# Substitutions in a nanobody against a Mesonia periplasmic heavy metal sensor

The target was a periplasmic heavy metal sensor from Mesonia, possibly a single domain of it.

Target sequence: MKSIISLLLIGFLTINIQAQEVLASEVTPQIEQQVENEVKILKNKLALTGKQESLIRLKLKNFGVKEQEIIKSSLQPEEKKKAVMALKQNEVLEMRNILTDAQYNQYVSMMLEKK

Starting nanobody (VHH), numbered sequentially along the chain: QVQLVESGGGLVQAGGSLRLSCAASGRTSGIFFLGWFRQAQGKEREFVATIFPITGITYYTNSVKGRFTISRDDATNTVYLQMNSLKPEDTAIYYCAARAFMFNFGPDPLDQDTYWGQGTQVTVSS

Computed backbone of the complex, before any changes:
């Protein structure tokens, strides 16, 4: 009796590896430009280290790809708006894992005070 | 456009409590971010607390953590700031702020600016 279970396990591993590769390959020039613009602002305002900068760049690329997937989806316009709002709130939360407490305080303040 | 109206400020002795309210009206469906700032006389406006409406995630500046609690009533589009154990250094004008959401790659943001209320004075006497 061959291995429906083995195929499923291979499929799960393949999906995880493929998800990373798909995200990298789906980074468009528009996403790259937006991410670089945002990273430059954050680097200057928060005095990011090189390590923080690299981690934030990767994270913002991944969120950009996810935002485009939602925009391209068949969801209704109001559901797209809600999904992207939730995605952005998760982005802000994940920055806590990269930034110091002082940097994060300033980051949240910047997000609210933009004109 | 979004209108924000603060209330609940006043004069209170140190150690006392106040509850601020911020009622949001108008085109509120796209509000991404709600929070409180304060500005003491002669100082720059500073961030106090925020709540994200969809996830319910809250964040506080360190000087108020453990003393202030932000909450939201979705049914009335009202955000509250419960301020306990008040200190004279909490004396300031408190402003409600709302930021509308904007797609990075979409064509139709509700609004690109931050909306501010008129402010409500909180005075903590020693």
């Amino acid at each position: 009796m061959k291995s429906i279970i083995s195929l499923l396990l291979i499929g799960f591993l393949t999906i995880n590896i493929q998800a990373q590769e798909v995200l990298a390959s789906e980074v468009t020039p528009q996403i790259e430009q937006q991410v670089e613009n945002e990273v430059k602002i954050l680097k200057n305002k928060l005095a990011l280290t090189g390590k923080q900068e690299s981690l934030i760049r990767l994270k913002l690329k991944n969120f950009g790809v996810k935002e485009q997937e939602i925009i391209k989806s068949s969801l209704q316009p109001e559901e797209k708006k809600k999904a992207v709002m939730a995605l952005k709130q998760n982005e802000v939360l994940e920055m806590r894992n990269i930034l110091t407490d002082a940097q994060y305080n300033q980051y949240v303040s910047m997000m609210l005070e933009k004109k | 456009q979004v209108q924000l109206v603060e209330s609940g400020g006043g004069l209170v002795q140190a150690g006392g409590s106040l509850r601020l309210s911020c009622a949001a009206s108008g085109r509120t469906s796209g509000i991404f971010f709600l929070g409180w700032f304060r500005q003491a006389q002669g100082k720059e406006r500073e961030f106090v607390a925020t709540i994200f409406p969809i996830t319910g995630i809250t964040y506080y500046t360190n000087s108020v953590k453990g003393r202030f609690t932000i909450s939201r009533d979705d049914a009335t589009n009202t955000v509250y700031l419960q301020m306990n154990s008040l200190k004279p250094e909490d004396t300031a004008i408190y402003y409600c702020a709302a930021r509308a959401f904007m797609f990075n790659f979409g064509p139709d943001p509700l609004d690109q600016d931050t909306y501010w209320g008129q402010g409500t004075q909180v005075t903590v006497s020693s």

Every structure and every judgment about binding here came from computation, and none was measured experimentally.

## Variant 1: F105→R

F105→R, in the binder's CDR3, was expected to hurt binding badly. The phenylalanine had rested against target Q30, I31, Q34, E67 and Q68, with a backbone hydrogen bond to E67. With arginine, the binder could not be placed reliably on the target. This site probably suited a nonpolar side chain better than a flexible, charged one, despite the nearby glutamate. The starting sequence remained the working design.

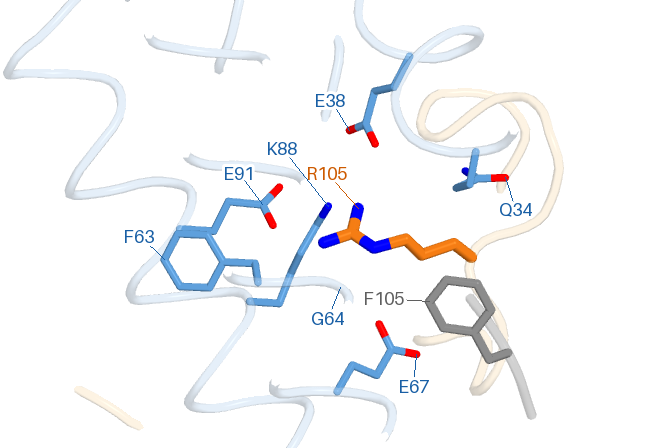
F105→R with the variant laid onto the earlier pose, showing the old side chain in gray, the new one in orange, and target residues including Q34, G64 and E67 in blue. Each close-up shows one of several predicted models, with close polar atoms joined by dashes; the text counts only contacts that most of the models share.

## Variant 2: F52→I

In CDR2, F52→I was expected to hurt severely. The ring had lain against target Q89 and V92, and the isoleucine variant had no dependable bound arrangement. Both side chains are hydrophobic, so the ring's reach or flat shape may have been what mattered. F52 stayed.

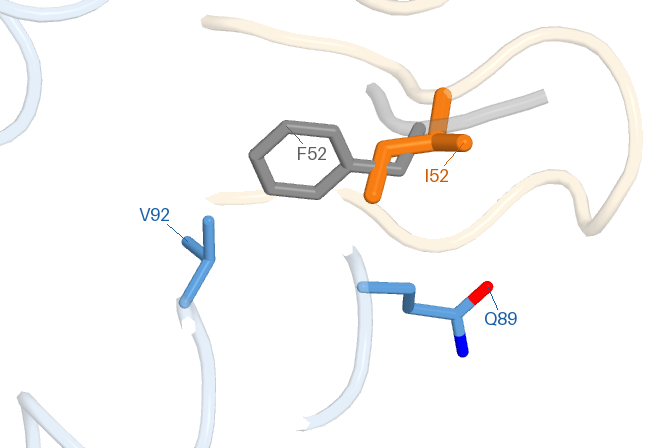
The binder's F52→I substitution beside target Q89 and V92.

## Variant 3: I57→F

The CDR2 substitution I57→F was expected to help. Isoleucine had contacted only target L93, whereas phenylalanine reached R96 as well. An aromatic ring can lie along an arginine side chain while still covering a leucine, which plausibly accounted for the gain. F57 entered the working design.

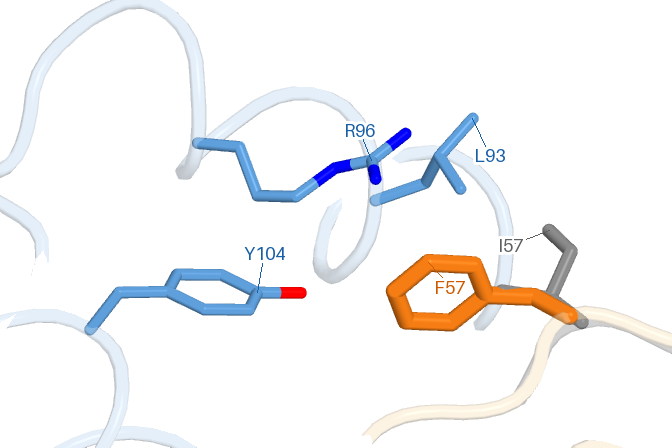
I57→F with target L93, R96 and Y104.

## Variant 4: R99→E

Reversing a CDR3 charge with R99→E was expected to hurt. Arginine had hydrogen-bonded to the backbone of target M111 and leaned on L112 and K114, while glutamate only grazed M111 and L112. Binder F52 gained contact with target M111, but binder F103 and W116 lost target K80 and E113, respectively. Glutamate is shorter and cannot donate a hydrogen bond to a backbone carbonyl, a likely source of the penalty. R99 was retained.

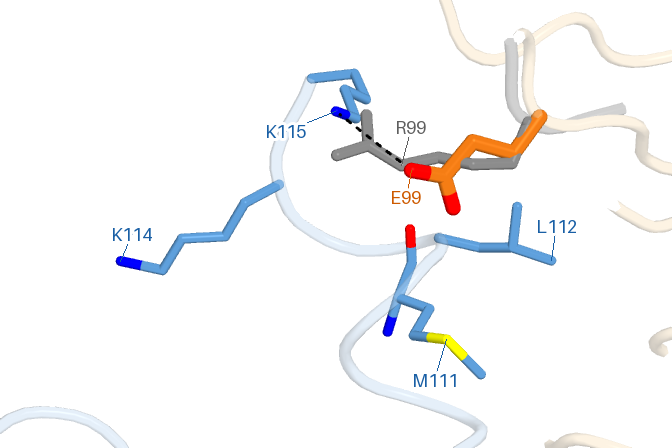
R99→E near target M111, L112, K114 and K115.

## Variant 5: N104→R

Little change in binding was expected from N104→R in CDR3. Arginine preserved the backbone hydrogen bond to target E67, lay against Q34 and E38, and formed salt bridges with E38, E67 and E91. It also came close to the positive charge of target K88. That repulsion, along with the cost of stripping water from charged groups, may have offset the new attractions. The working design kept N104.

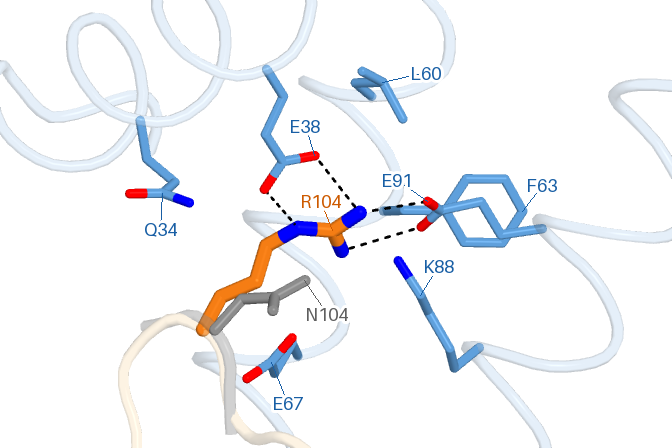
N104→R among target Q34, E38, E67, K88 and E91.

## Variant 6: T55→I

T55→I, in CDR2, was expected to help binding. Threonine had made both side-chain and backbone hydrogen bonds to target Q89. Isoleucine kept the backbone bond and settled against Q89, N90 and L93. Covering this stretch of target helix with a nonpolar side chain was apparently worth more than the hydroxyl's bond, even though binder F103 lost contact with target K80. I55 was carried forward alongside F57.

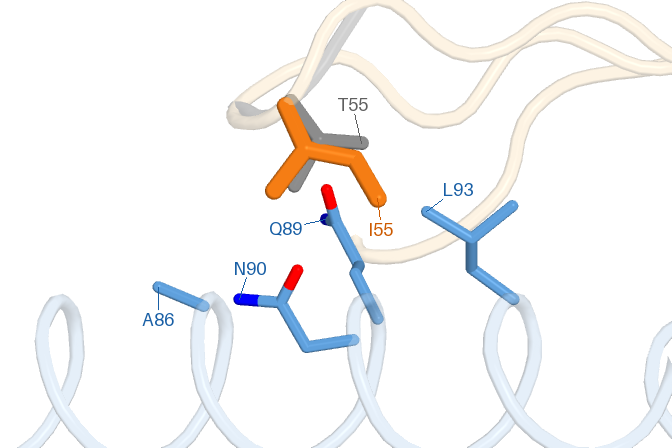
T55→I with target A86, Q89, N90 and L93.

## Variant 7: F101→Y

Adding a hydroxyl in CDR3 through F101→Y was expected to make no real difference. Phenylalanine had touched target K81, V84 and M85, and tyrosine held on to V84 alone. The contacts given up therefore seemed to contribute little. The substitution was not adopted.

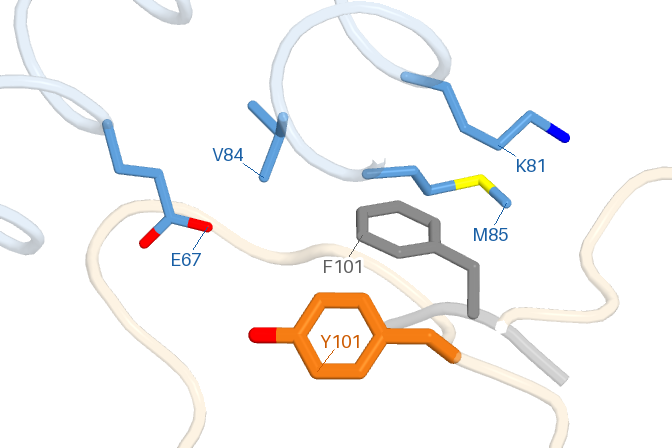
F101→Y beside target E67, K81, V84 and M85.

## Variant 8: R99→P

The binder was expected to be hurt by R99→P. Proline sat against target L112, replacing arginine's hydrogen bond to the M111 backbone and its contact with K114. Elsewhere, target K114 gained a salt bridge with binder D111 and a backbone-to-backbone hydrogen bond with binder T114. These apparently did not make up for the lost bond, and proline may also have constrained CDR3 unfavorably. R99 stayed in place.

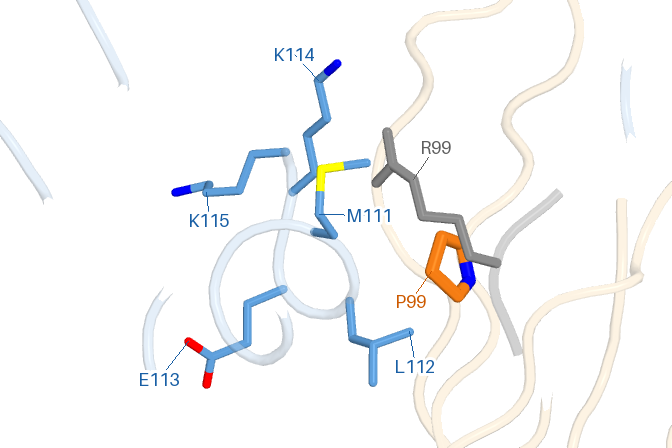
R99→P with the target segment from M111 to K115.

## Variant 9: R99→Y

An aromatic residue at the same position, R99→Y, was expected to hurt. Tyrosine only brushed target M111 and K114. New interactions joined binder F52 to target M111 and binder D113 to target K115, the latter a salt bridge. However, binder F47, F57 and T61 lost their contacts with target S109, R96 and N105, respectively. Glutamate, proline and tyrosine had all forfeited the hydrogen bond to the M111 backbone, which suggested that this bond was arginine's main contribution. The working design was unchanged.

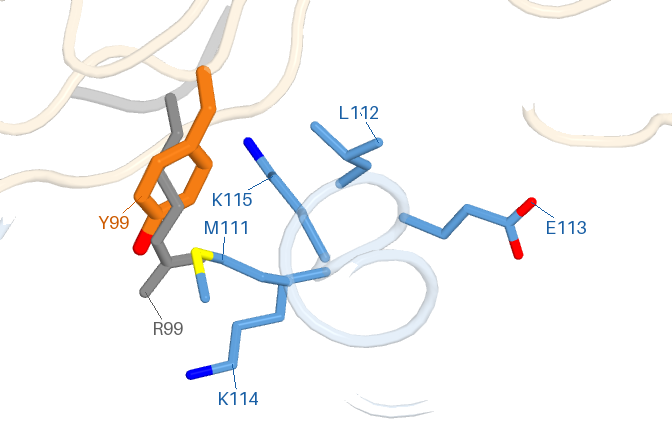
R99→Y alongside target M111, L112, E113, K114 and K115.

## Variant 10: F105→R

Made this time in the design carrying I55 and F57, F105→R was expected to hurt. Phenylalanine had contacted target I31, Q34, E67 and Q68 and formed a backbone hydrogen bond to E67. Arginine made no lasting contact with the target, consistent with a charged side chain being poorly accommodated there. F105 was kept.

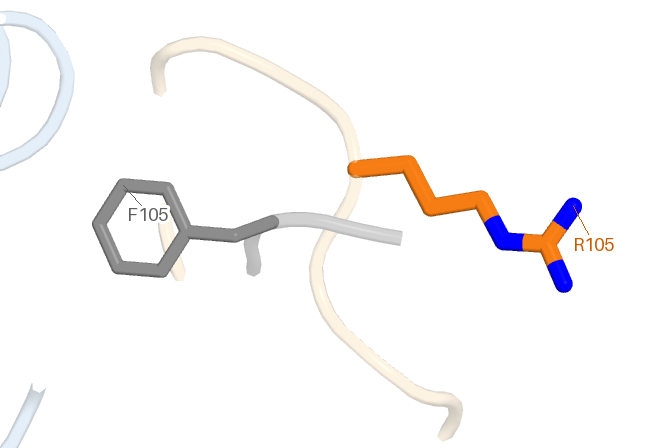
F105→R with the old binder laid onto the new pose and no target residue near enough to be drawn.

## Variant 11: I55→F

Enlarging a CDR2 side chain with I55→F was expected to hurt greatly. Phenylalanine still touched target Q89, but lost isoleucine's backbone hydrogen bond to it and the contacts with N90 and L93. Binder F32 picked up target M85. The ring was probably too bulky to let the loop sit close to the helix, as both threonine and isoleucine had allowed. I55 remained.

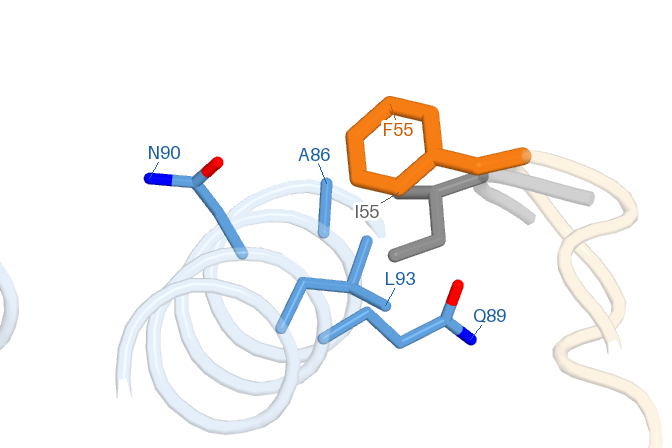
I55→F next to target A86, Q89, N90 and L93.

## Variant 12: F101→N

F101→N placed a small polar residue in CDR3 and was expected to hurt. The ring's contacts with target K81, V84 and M85 disappeared, and asparagine found no consistent partner. Binder T114 also lost its hydrogen bond to the backbone of target K114. Since tyrosine had shed some of the same contacts harmlessly, the penalty may have reflected a loss of nonpolar bulk that supported the loop. The working design retained F101.

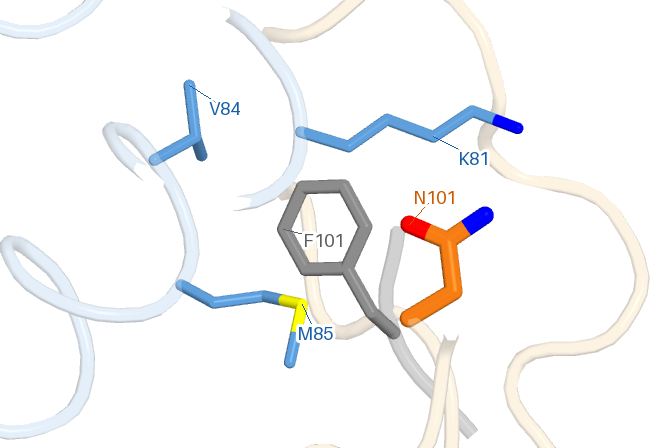
F101→N with target K81, V84 and M85.

## Variant 13: F32→A

Removing a CDR1 ring with F32→A was expected to help. Phenylalanine had lain against target K88 and Q89. Alanine touched M85 instead and preserved the backbone hydrogen bond to Q89, while the neighboring binder residue F33 took over the contacts with K88 and Q89. The smaller side chain seemed to make room for the adjacent ring to fit more closely. A32 joined I55 and F57 in the working design.

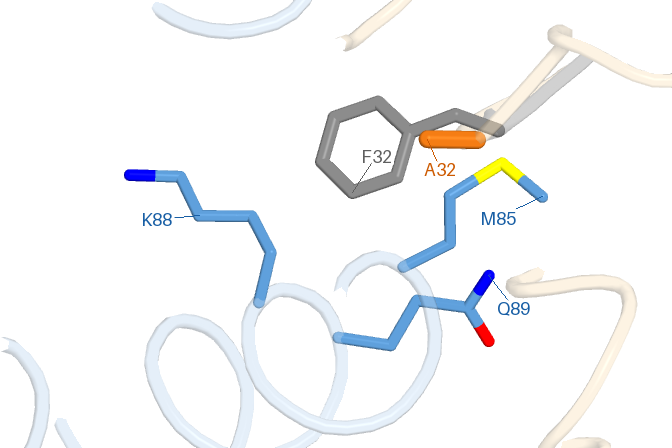
F32→A beside target M85, K88 and Q89.

## Variant 14: S29→R

S29→R in CDR1 was expected neither to help nor to hurt. Serine had made only glancing contact with target K81 and M85, and arginine was similarly peripheral, skimming E78 and M85. No salt bridge formed with E78, so the added charge probably had little to offer. S29 was left as it was.

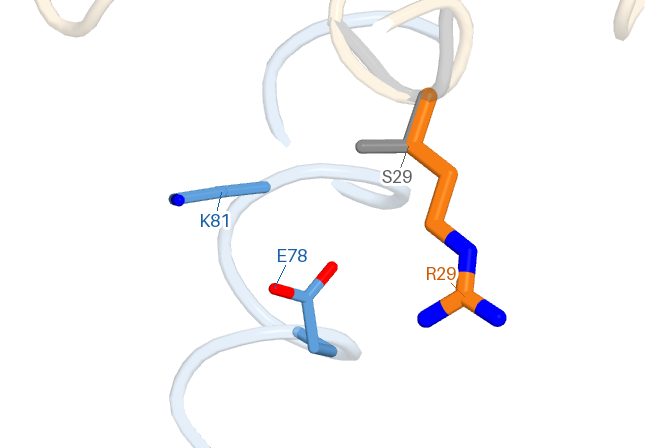
S29→R near target E78 and K81.

## Variant 15: F105→I

With F105→I, expected binding stayed about level. Isoleucine maintained contact with target Q30 and I31 and the backbone hydrogen bond to E67, but gave up the ring's packing against Q34, G64, E67 and Q68. Taken with the arginine variants, this suggested that nonpolar contact near I31 and the backbone bond mattered more than aromaticity. F105 remained in the working design.

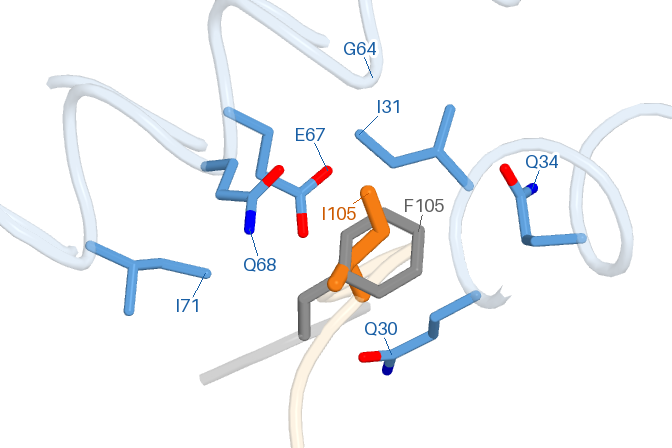
F105→I among target Q30, I31, Q34, G64, E67 and Q68.

## Variant 16: T114→L

Near the end of CDR3, T114→L was expected to hurt. Threonine had hydrogen-bonded to the backbone of target L112, and leucine exchanged that bond for packing against L112 and E113. Carbonyls at the end of a helix often lack partners, so a hydroxyl may have been more useful here than at binder position 55. T114 was retained.

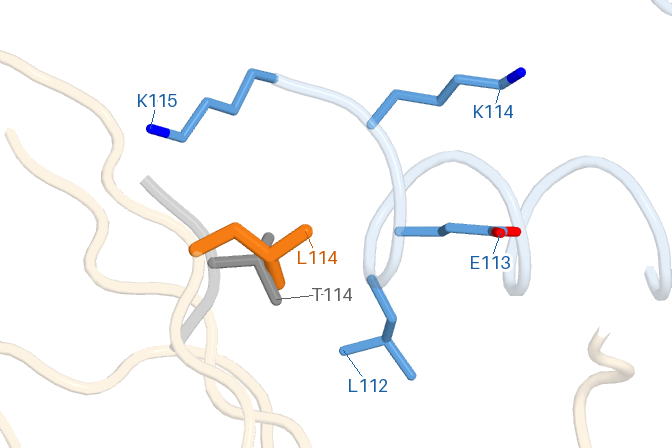
The binder's T114→L substitution with target L112, E113, K114 and K115.

## Variant 17: L34→S

The CDR1 substitution L34→S was expected to hurt substantially. Leucine had scarcely reached target L112, whereas serine hydrogen-bonded to its backbone, and binder T50 also gained contact with it. Yet binder A32 lost its backbone hydrogen bond to target Q89, and binder F33 came away from target K88 and Q89. Leucine probably supported CDR1 from within the nanobody, holding its neighbors in position. L34 stayed.

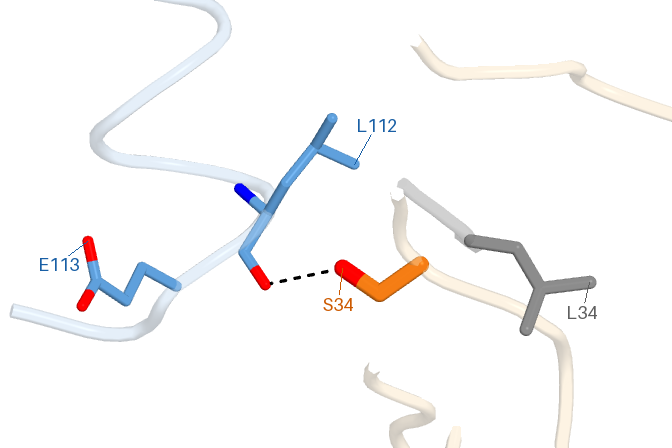
L34→S beside target L112 and E113.

## Variant 18: F101→L

No appreciable effect on binding was expected from F101→L. In this working design the CDR3 phenylalanine only lightly touched target V84 and M85, and leucine had no persistent target contact. Asparagine had also lacked contact but had fared worse, in an earlier design, so nonpolar bulk may have mattered more here than touching the target. The substitution was not carried forward.

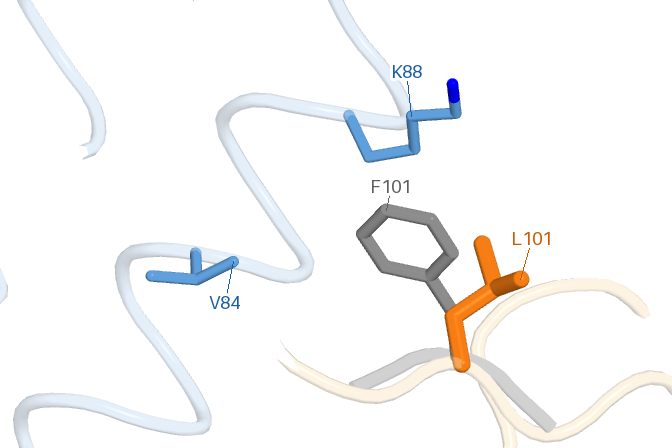
F101→L with target V84 and K88.

## Final design: F32→A/T55→I/I57→F

The best design overall carried F32→A/T55→I/I57→F. Together these substitutions were expected to help binding greatly relative to the starting nanobody, and the interface was predicted with confidence.

Final sequence: QVQLVESGGGLVQAGGSLRLSCAASGRTSGIAFLGWFRQAQGKEREFVATIFPIIGFTYYTNSVKGRFTISRDDATNTVYLQMNSLKPEDTAIYYCAARAFMFNFGPDPLDQDTYWGQGTQVTVSS

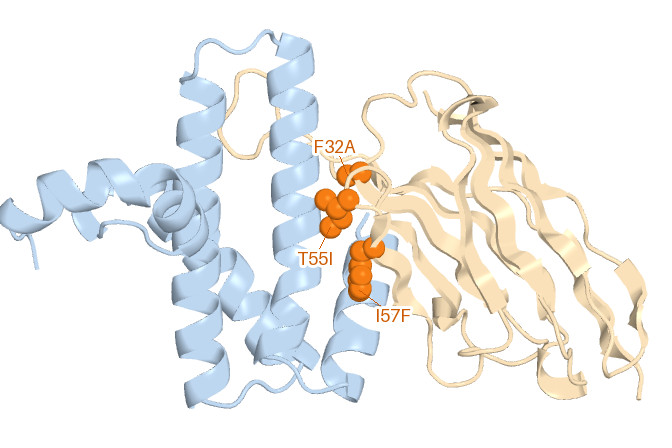
The whole final complex, with the target in pale blue, the binder in pale orange and the substituted side chains A32, I55 and F57 as orange spheres.

## What the predictions favored against this target

The predictions favored nonpolar CDR2 side chains along the target helix from K82 to R96, each sized to its site. Binder F52 met target Q89 and V92, binder I54 and I55 covered the stretch from K82 to L93, and binder F57 reached L93 and R96. Target Q89 was central, taking backbone hydrogen bonds from binder A32, I54 and I55. In CDR1, the preferred arrangement was a small residue at 32 beside the F33 ring, with leucine at 34 as a likely support.

In CDR3, the models favored hydrogen-bond donors at binder R99 and T114, facing the backbone of target M111 and L112. Position 105 accepted phenylalanine or isoleucine near target Q30 and I31, and position 101 accepted phenylalanine, tyrosine or leucine. Binder F103 contacted target I71, K80 and V84, while binder F37, F47, Y59, T61 and W116 lined the target from Y104 to E113, although none of these positions was varied.

The changes to avoid, on these predictions, were isoleucine at binder position 52, phenylalanine at 55, serine at 34, arginine at 105, asparagine at 101, and replacements that broke the hydrogen bonds from 99 or 114. Added arginines at 29 and 104 brought no expected benefit, even where salt bridges formed. The predicted gains came from adjusting the size and shape of nonpolar contacts while preserving the backbone hydrogen bonds.